The target is an ABC transporter protein from Lactobacillales, possibly a single domain of it: MILETRHLSKIYGNKRAVHDLNLQIEAGSFTAILGTNGAGKSTTIQMLTRLLQPTTGEILYNSNIKLGVVFQNSVLDDMLTVRENLDIRAGQYNMIDKGKVDSLIEQLGLKKFSTQLYGTLSGGQKRRVDIARALLNNPDVLFLDEPTTGLDIQTRKVIWDLIHHLQMKEKMTVILTTHYLDEADDADMIYI

The starting design is a 63-residue minibinder: QSLKPLKVDAGLLGVFKAAIEGKERDIKEYPVDSEEERKEQEQELKIWKESYEIYKKEIEERR

This is the structural model for those sequences.
């Protein structure tokens, strides 16, 4: 087990956005959090990645765990190239292997637009770069908050297949939120 | 191995800062039509900033 929640709850005023959530995540598993509207899904991911403090309950992790996060909103700079964005983010980590940015550019099919401004990319191209950024620190767990929402159906399938391939190839622990049943159906575990 | 609370490091803190800045840009450049939705976006941003400051202080105290 790499991550566990115990009675995890989040309350905003009178609204209970997350109620008594008890996750048990095994290392190397693919977990989907399925739901409509995304209200409790995004809140859950934000708590699991520590962006949001829980109201009550606990989140416990394997020691020395490294997190990668793909938020629903982009965290990259529209005014920088793909390569520049990745280089800057790689510099924020103390122990990044040399050539990691080059390796991710190859792995995620970014080579053809690596010198193009991030802001000029299609939604699917941006999503590939967002995933590359989240992989810079060689995470033990990758969180993705609705990674295919807002993409056309062909691009959604491409991004989904990419995520699943990364999980299978690297035995990475993946936790994602989705409202698409077909994406959830492929997961090892589904939470509603 | 036993499970433990996570310590937010400088790298993850940098990701949070970028997420906050991205959300600020999105609110400014792509305003929502509903006043209620706009208030929800602003509240979420405020909460993210509060968490960011808590972790920033914790990291500084470890030094």
């Amino acid at each position: 087990m790499i991550l566990e929640t115990r009675h995890l709850s989040k309350i905003y005023g009178n609204k209970r956005a997350v109620h008594d959530l008890n996750l048990q995540i095994e290392a190397g598993s693919f977990t989907a959090i399925l739901g409509t509207n995304g209200a409790g899904k995004s809140t859950t991911i934000q708590m699991l990645t520590r962006l949001l403090q829980p109201t009550t309950g606990e989140i416990l992790y394997n020691s020395n765990i490294k997190l990668g996060v793909v938020f629903q909103n982009s965290v990259l700079d529209d005014m920088l190239t793909v390569r520049e964005n990745l280089d800057i983010r790689a510099g924020q980590y103390n122990m990044i292997d040399k050539g990691k940015v080059d390796s991710l550019i190859e792995q995620l099919g970014l080579k053809k637009f690596s010198t193009q401004l991030y802001g000029t990319l299609s939604g699917g191209q941006k999503r590939r770069v967002d995933i590359a950024r989240a992989l810079l620190n060689n995470p033990d767990v990758l969180f993705l908050d609705e990674p295919t929402t807002g993409l056309d159906i062909q691009t959604r399938k491409v991004i989904w297949d990419l995520i699943h391939h990364l999980q299978m190839k690297e035995k990475m622990t993946v936790i994602l939120t989705t409202h698409y049943l077909d994406e959830a159906d492929d997961a090892d575990m589904i939470y509603i | 191995q036993s499970l433990k609370p996570l310590k937010v490091d400088a790298g993850l803190l940098g990701v949070f800062k970028a997420a906050i800045e991205g959300k600020e840009r999105d609110i400014k450049e792509y305003p929502v039509d509903s006043e209620e939705e706009r208030k929800e976006q602003e509240q979420e941003l405020k909460i993210w900033k509060e968490s960011y400051e808590i972790y920033k202080k914790e990291i500084e105290e470890r030094r």

The binder meets the site in three places. Its N-terminal loop runs along the target strand carrying L60 and Y61. Its first helix lies against target F71, R50 and L51, and its second reaches target Y12, Q46 and the loop from R50 to L52.

All structures and binding outcomes here come from a computer model's assessment of the interface, not from measurement. Each variant is compared with the parent sequence, meaning the best design up to that point.

## Leucine to glycine at 6

What happens when L6G removes a side chain from the binder's N-terminal loop? Predicted binding is weaker. Leucine rests against target R50, Y61 and L67, whereas the glycine variant cannot be placed on the target with confidence. Lost packing and a floppier loop are plausible causes, though there is no reliable structure to check them against. The parent sequence keeps L6.

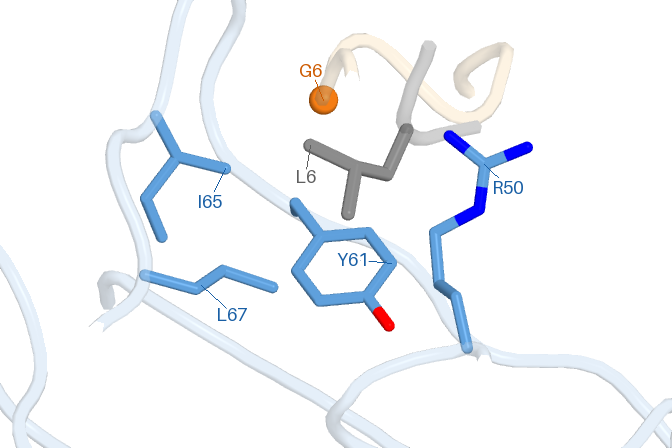
L6G is shown with the old side chain in gray, the new residue in orange, and target R50, Y61, I65 and L67 in blue. Throughout, dashed lines are the polar contacts of just the one model drawn; the text follows the consensus of the predictions, so the two can differ.

## Lysine to threonine at 4

Does K4T, in the same loop, make a difference? Predicted binding is essentially unchanged. Lysine and threonine both form a main-chain hydrogen bond with the backbone of target Y61. That bond needs no particular side chain, which probably explains the tolerance. K4 stays.

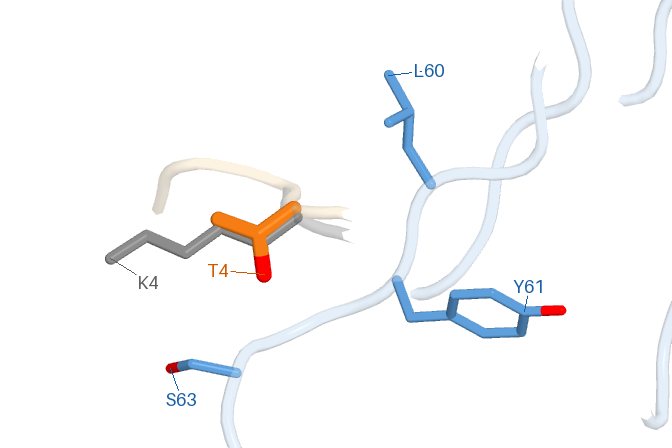
K4T appears with target L60, Y61 and S63.

## Isoleucine to glutamate at 47

How does the binder's second helix respond to the charge introduced by I47E? Predicted binding is much stronger. Isoleucine lies against target Y12 and L52. Glutamate keeps the L52 contact and forms a salt bridge with target K10, while binder S51 gains a hydrogen bond to target Q53.

The charge pair may help, but glutamate also suits a helix better than isoleucine, which branches at the beta carbon, close to the backbone. This variant alone cannot separate those effects. I47E is carried forward.

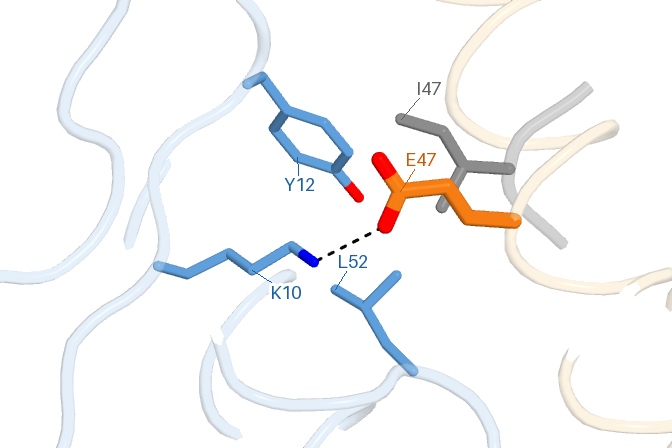
I47E is drawn beside target K10, Y12 and L52.

## Alanine to glutamate at 10

What does a glutamate do on the first helix, as A10E? The variant ranks about level with the parent sequence. Alanine has no lasting contact with the target, and glutamate only grazes target Q92 and N94. The position seems too peripheral to matter much, and A10 is retained.

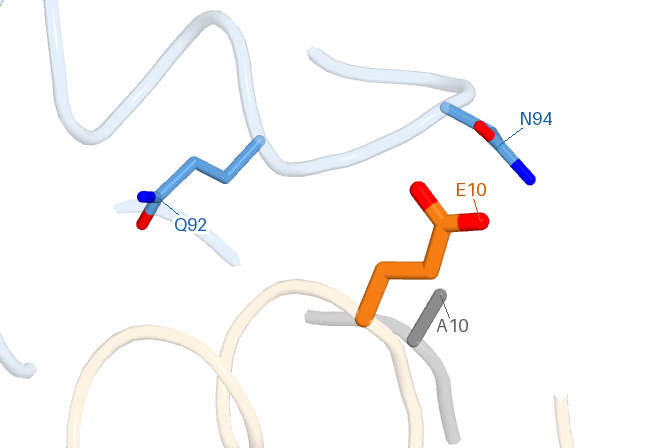
A10E is shown near target Q92 and N94.

## Leucine to isoleucine at 6

Does side-chain shape matter when L6I swaps leucine for its isomer? The calculation has no clear preference. Isoleucine still packs against target Y61 and L67, adds target I65, and trades packing on target R50 for a hydrogen bond from its own backbone. A hydrophobic residue of the same size apparently serves equally well. The mutation is not adopted.

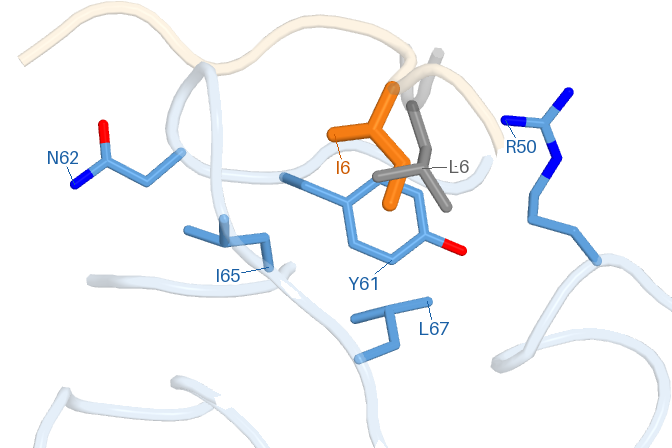
L6I sits among target R50, Y61, I65 and L67.

## Glycine to arginine at 11

What follows when G11R puts a long, positive side chain on the first helix? The mutation is expected to reduce affinity. Glycine lightly brushes target Q92 and Y93, while arginine packs against Y93, so the contacts alone do not explain the loss. Bulk or positive charge may be unwelcome where the helix approaches the target. G11 remains.

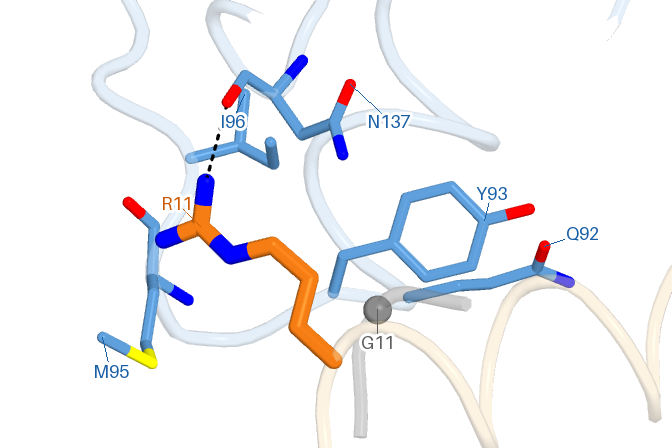
G11R is pictured with target residues including Q92, Y93 and M95.

## Glutamate to leucine at 47

What if E47L makes position 47 hydrophobic again? Predicted binding hardly moves. The salt bridge to target K10 disappears, and leucine packs against target Y12 and L52, as isoleucine does in the starting design.

The salt bridge therefore looks dispensable. Glutamate and leucine both favor helices and lack beta branching, so removing isoleucine may be what counts in I47E. The parent sequence keeps E47.

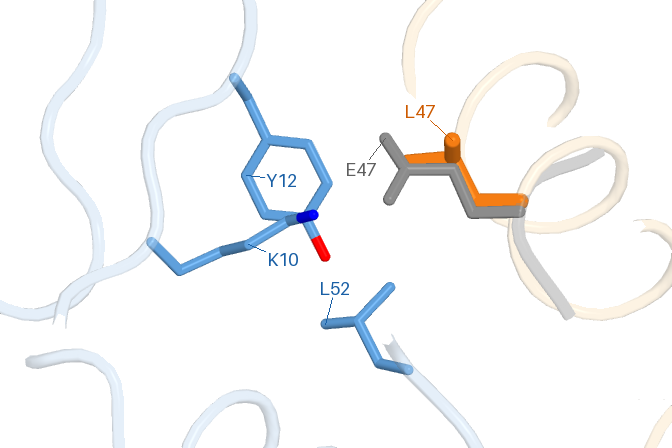
E47L appears alongside target K10, Y12 and L52.

## Valine to glutamate at 15

How does V15E fare on the target-facing side of the first helix? Predicted binding is improved. In the parent sequence, valine leans on target R133 but cannot complement its charge. Glutamate forms salt bridges with target R89 and R133, packs along R89 and hydrogen-bonds to target Y93.

Elsewhere, the backbone of binder G11 gains a hydrogen bond to target R89, binder F16 meets target T49, and binder L6 loses touch with target L67. Placing an acid between the arginines is the likeliest source of the gain. V15E joins the parent sequence.

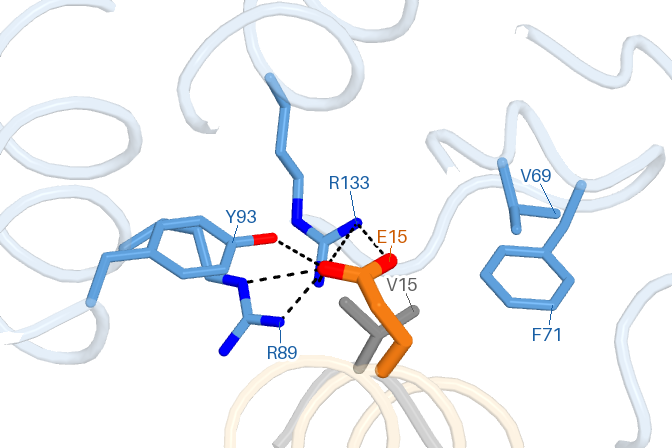
V15E is shown with target F71, R89, Y93 and R133.

## Glutamate to aspartate at 15

Does shortening that acid with E15D change the picture? The two rank about the same. Aspartate preserves the salt bridges to target R89 and R133 and the hydrogen bond to target Y93, while its packing shifts from R89 to target F71. Binder L3 also loses contact with target I2. Charge appears to matter more than exact length here, and E15 stays.

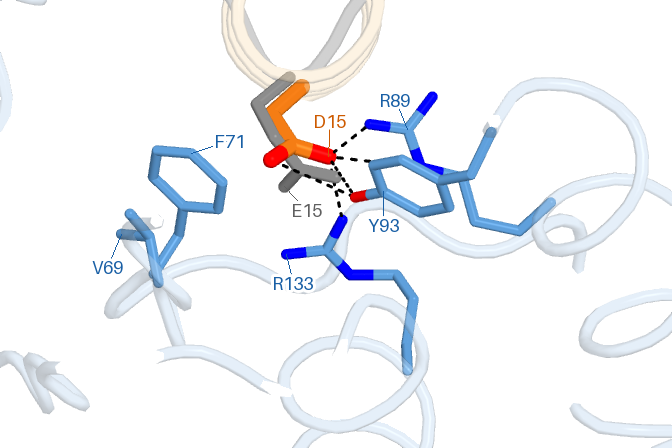
E15D is drawn among target F71, R89, Y93 and R133.

## Leucine to tryptophan at 6

What does the large aromatic ring of L6W do in the loop? Predicted binding is far weaker. Leucine now touches target R50 and Y61. Tryptophan keeps both, adds target I65 and L67, and hydrogen-bonds to the I65 backbone.

The first helix changes too. Binder E15 packs against target R133 but loses its hydrogen bond to target Y93, binder F16 leaves target T49, and the backbone hydrogen bond of binder G11 switches from target R89 to Q92. The ring may gain its local contacts by unseating the binder elsewhere. L6 is kept.

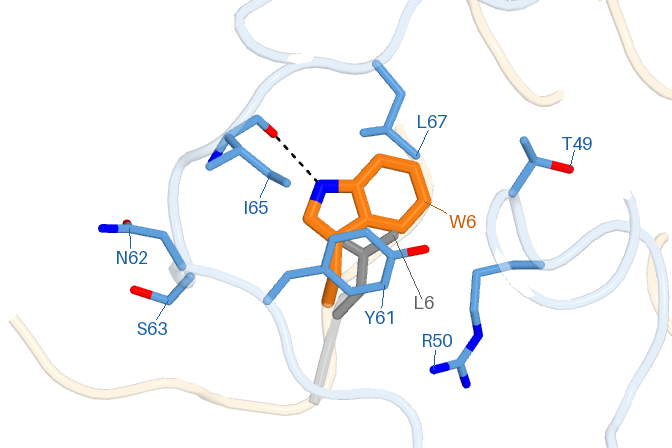
L6W is seen with target residues including R50, Y61, I65 and L67.

## Leucine to valine at 12

Is the first helix sensitive to the conservative mutation L12V? The variant ranks far worse. Leucine only skims target T49 and L67, and valine makes no consistent contact. Binder F16 also loses target T49, and binder Y55 loses its hydrogen bond to the backbone of target R50.

Such light direct contact does not account for so large an effect. Leucine may support neighboring binder residues, or beta-branched valine may destabilize the helix. The parent sequence retains L12.

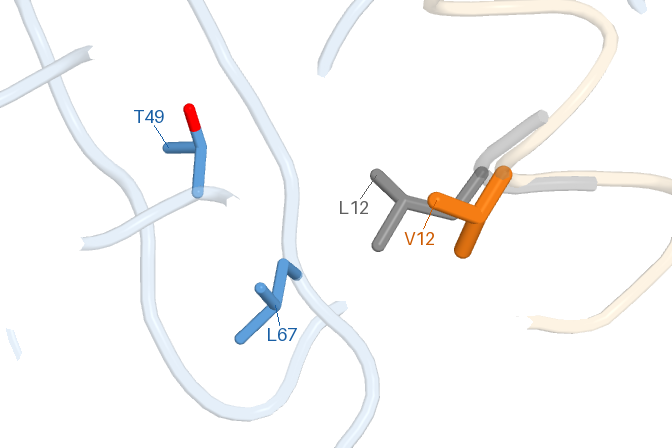
L12V is shown near target T49 and L67.

## Serine to valine at 51

What comes of replacing a small polar residue on the second helix through S51V? The calculation strongly disfavors it. Serine hydrogen-bonds to target Q53 and the backbone of target L51. Valine has no hydroxyl and makes only glancing contact with target R50 and L51.

Binder E15 and G11 also lose their hold on target R89, and new contacts, such as binder L6 and L12 with target R50, evidently do not compensate. A small hydrogen-bonding side chain probably lets the helix sit snugly against this target loop. S51 remains.

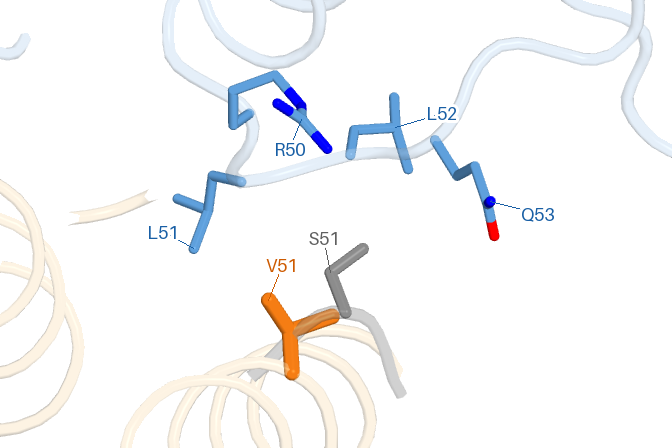
S51V faces target R50, L51, L52 and Q53.

## Tyrosine to asparagine at 55

One helical turn along, what is the effect of Y55N? It is expected to enhance affinity. Asparagine keeps tyrosine's hydrogen bonds to the backbone and side chain of target R50, while giving up packing on R50 and a hydrogen bond to target Q53.

Binder L6 gains a backbone hydrogen bond to target R50 and regains target L67, and binder E15 packs against target R133. Meanwhile, binder L3 leaves target M1 and I2, and binder G11 loses its bond to target R89. The compact amide may let the binder settle better around R50, although these mixed changes leave the cause uncertain. Y55N is carried forward.

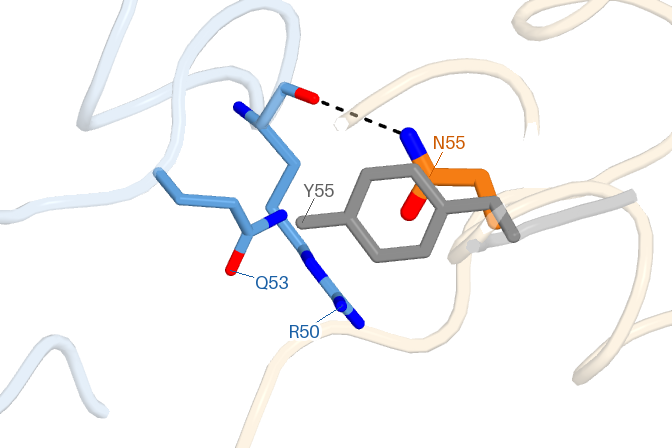
Y55N appears next to target R50 and Q53.

## Glycine to threonine at 14

How does G14T, which replaces a glycine within the first helix, turn out? Predicted binding is reduced. Both residues scarcely reach target Q92, so the local contacts offer no explanation. Farther away, binder E44 loses its hydrogen bond to target Q46 and moves against target Y12, binder E47 leaves target L52, and binder E15 picks up target F71. The branched threonine may alter how the helices sit. G14 stays.

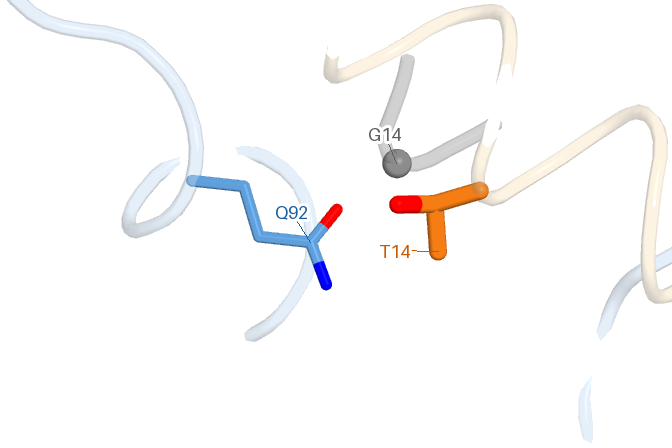
G14T is drawn with target Q92.

## Position 10 in a new background

Does A10E behave differently now that V15E+Y55N are in the parent sequence? Again, predicted binding is about unchanged. Alanine and glutamate each make only marginal contact with target Q92, consistent with a position at the rim of the interface. The mutation is left out.

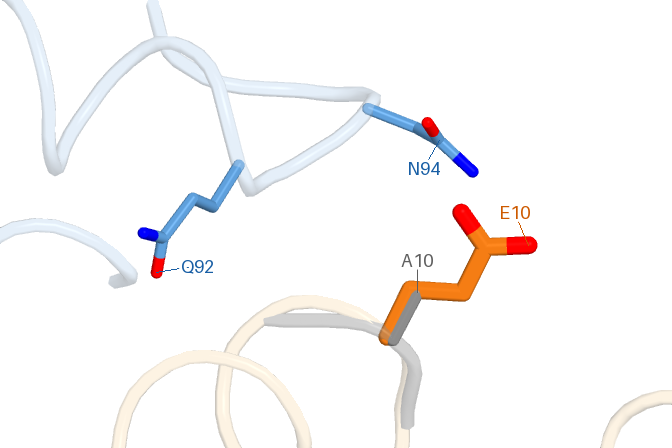
A10E is pictured beside target Q92 and N94.

## Leucine to alanine at 6

What happens when L6A trims the loop side chain to a methyl group? The variant ranks worse. Alanine keeps the backbone hydrogen bond to target R50 and still packs against target R50 and Y61, but no longer reaches target L67. Taken with glycine, isoleucine and tryptophan, this suggests a pocket suited to a medium-sized hydrophobic residue. L6 is retained.

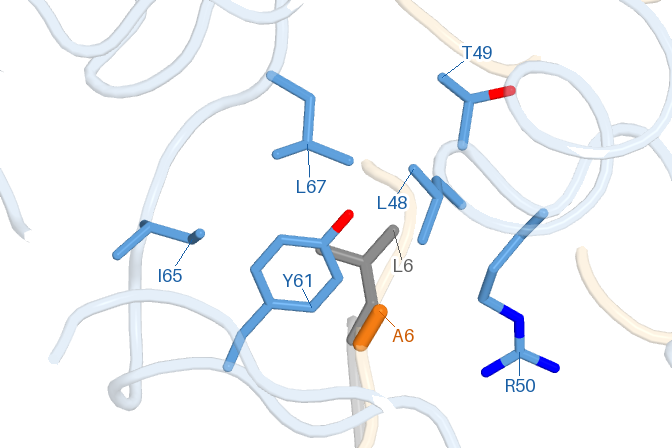
L6A is shown with target residues including R50, Y61 and L67.

## What this target wants from a binder

The best design of the series carries V15E+I47E+Y55N: QSLKPLKVDAGLLGEFKAAIEGKERDIKEYPVDSEEERKEQEQELKEWKESYEINKKEIEERR

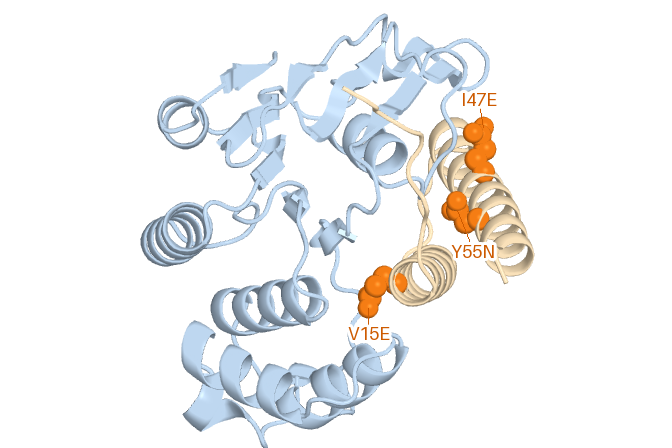
The whole complex is shown with the target in pale blue, the binder in pale orange, and the side chains of V15E+I47E+Y55N as orange spheres.

This design has a confidently modelled interface and far stronger predicted binding than the start. In the binder's N-terminal loop, the predictions favor leucine or isoleucine at position 6, against target Y61 and L67. Position 4 pairs with the target through its backbone and accepts either lysine or threonine.

On the first helix, they favor glutamate or aspartate at position 15, facing target R89 and R133, along with leucine at 12 and the existing glycines at 11 and 14. Position 10 takes alanine or glutamate equally well.

On the second helix, they favor glutamate or leucine at 47, serine at 51 and asparagine at 55, the last two offering compact hydrogen-bonding groups to the target loop from R50 to Q53. Binder F16 and W48 also pack against that loop, though no variant tests them.

The calculations argue against very small or very bulky residues at binder position 6, arginine at 11, and the beta-branched residues examined in the helices: valine at 12, 15 or 51, threonine at 14 and isoleucine at 47.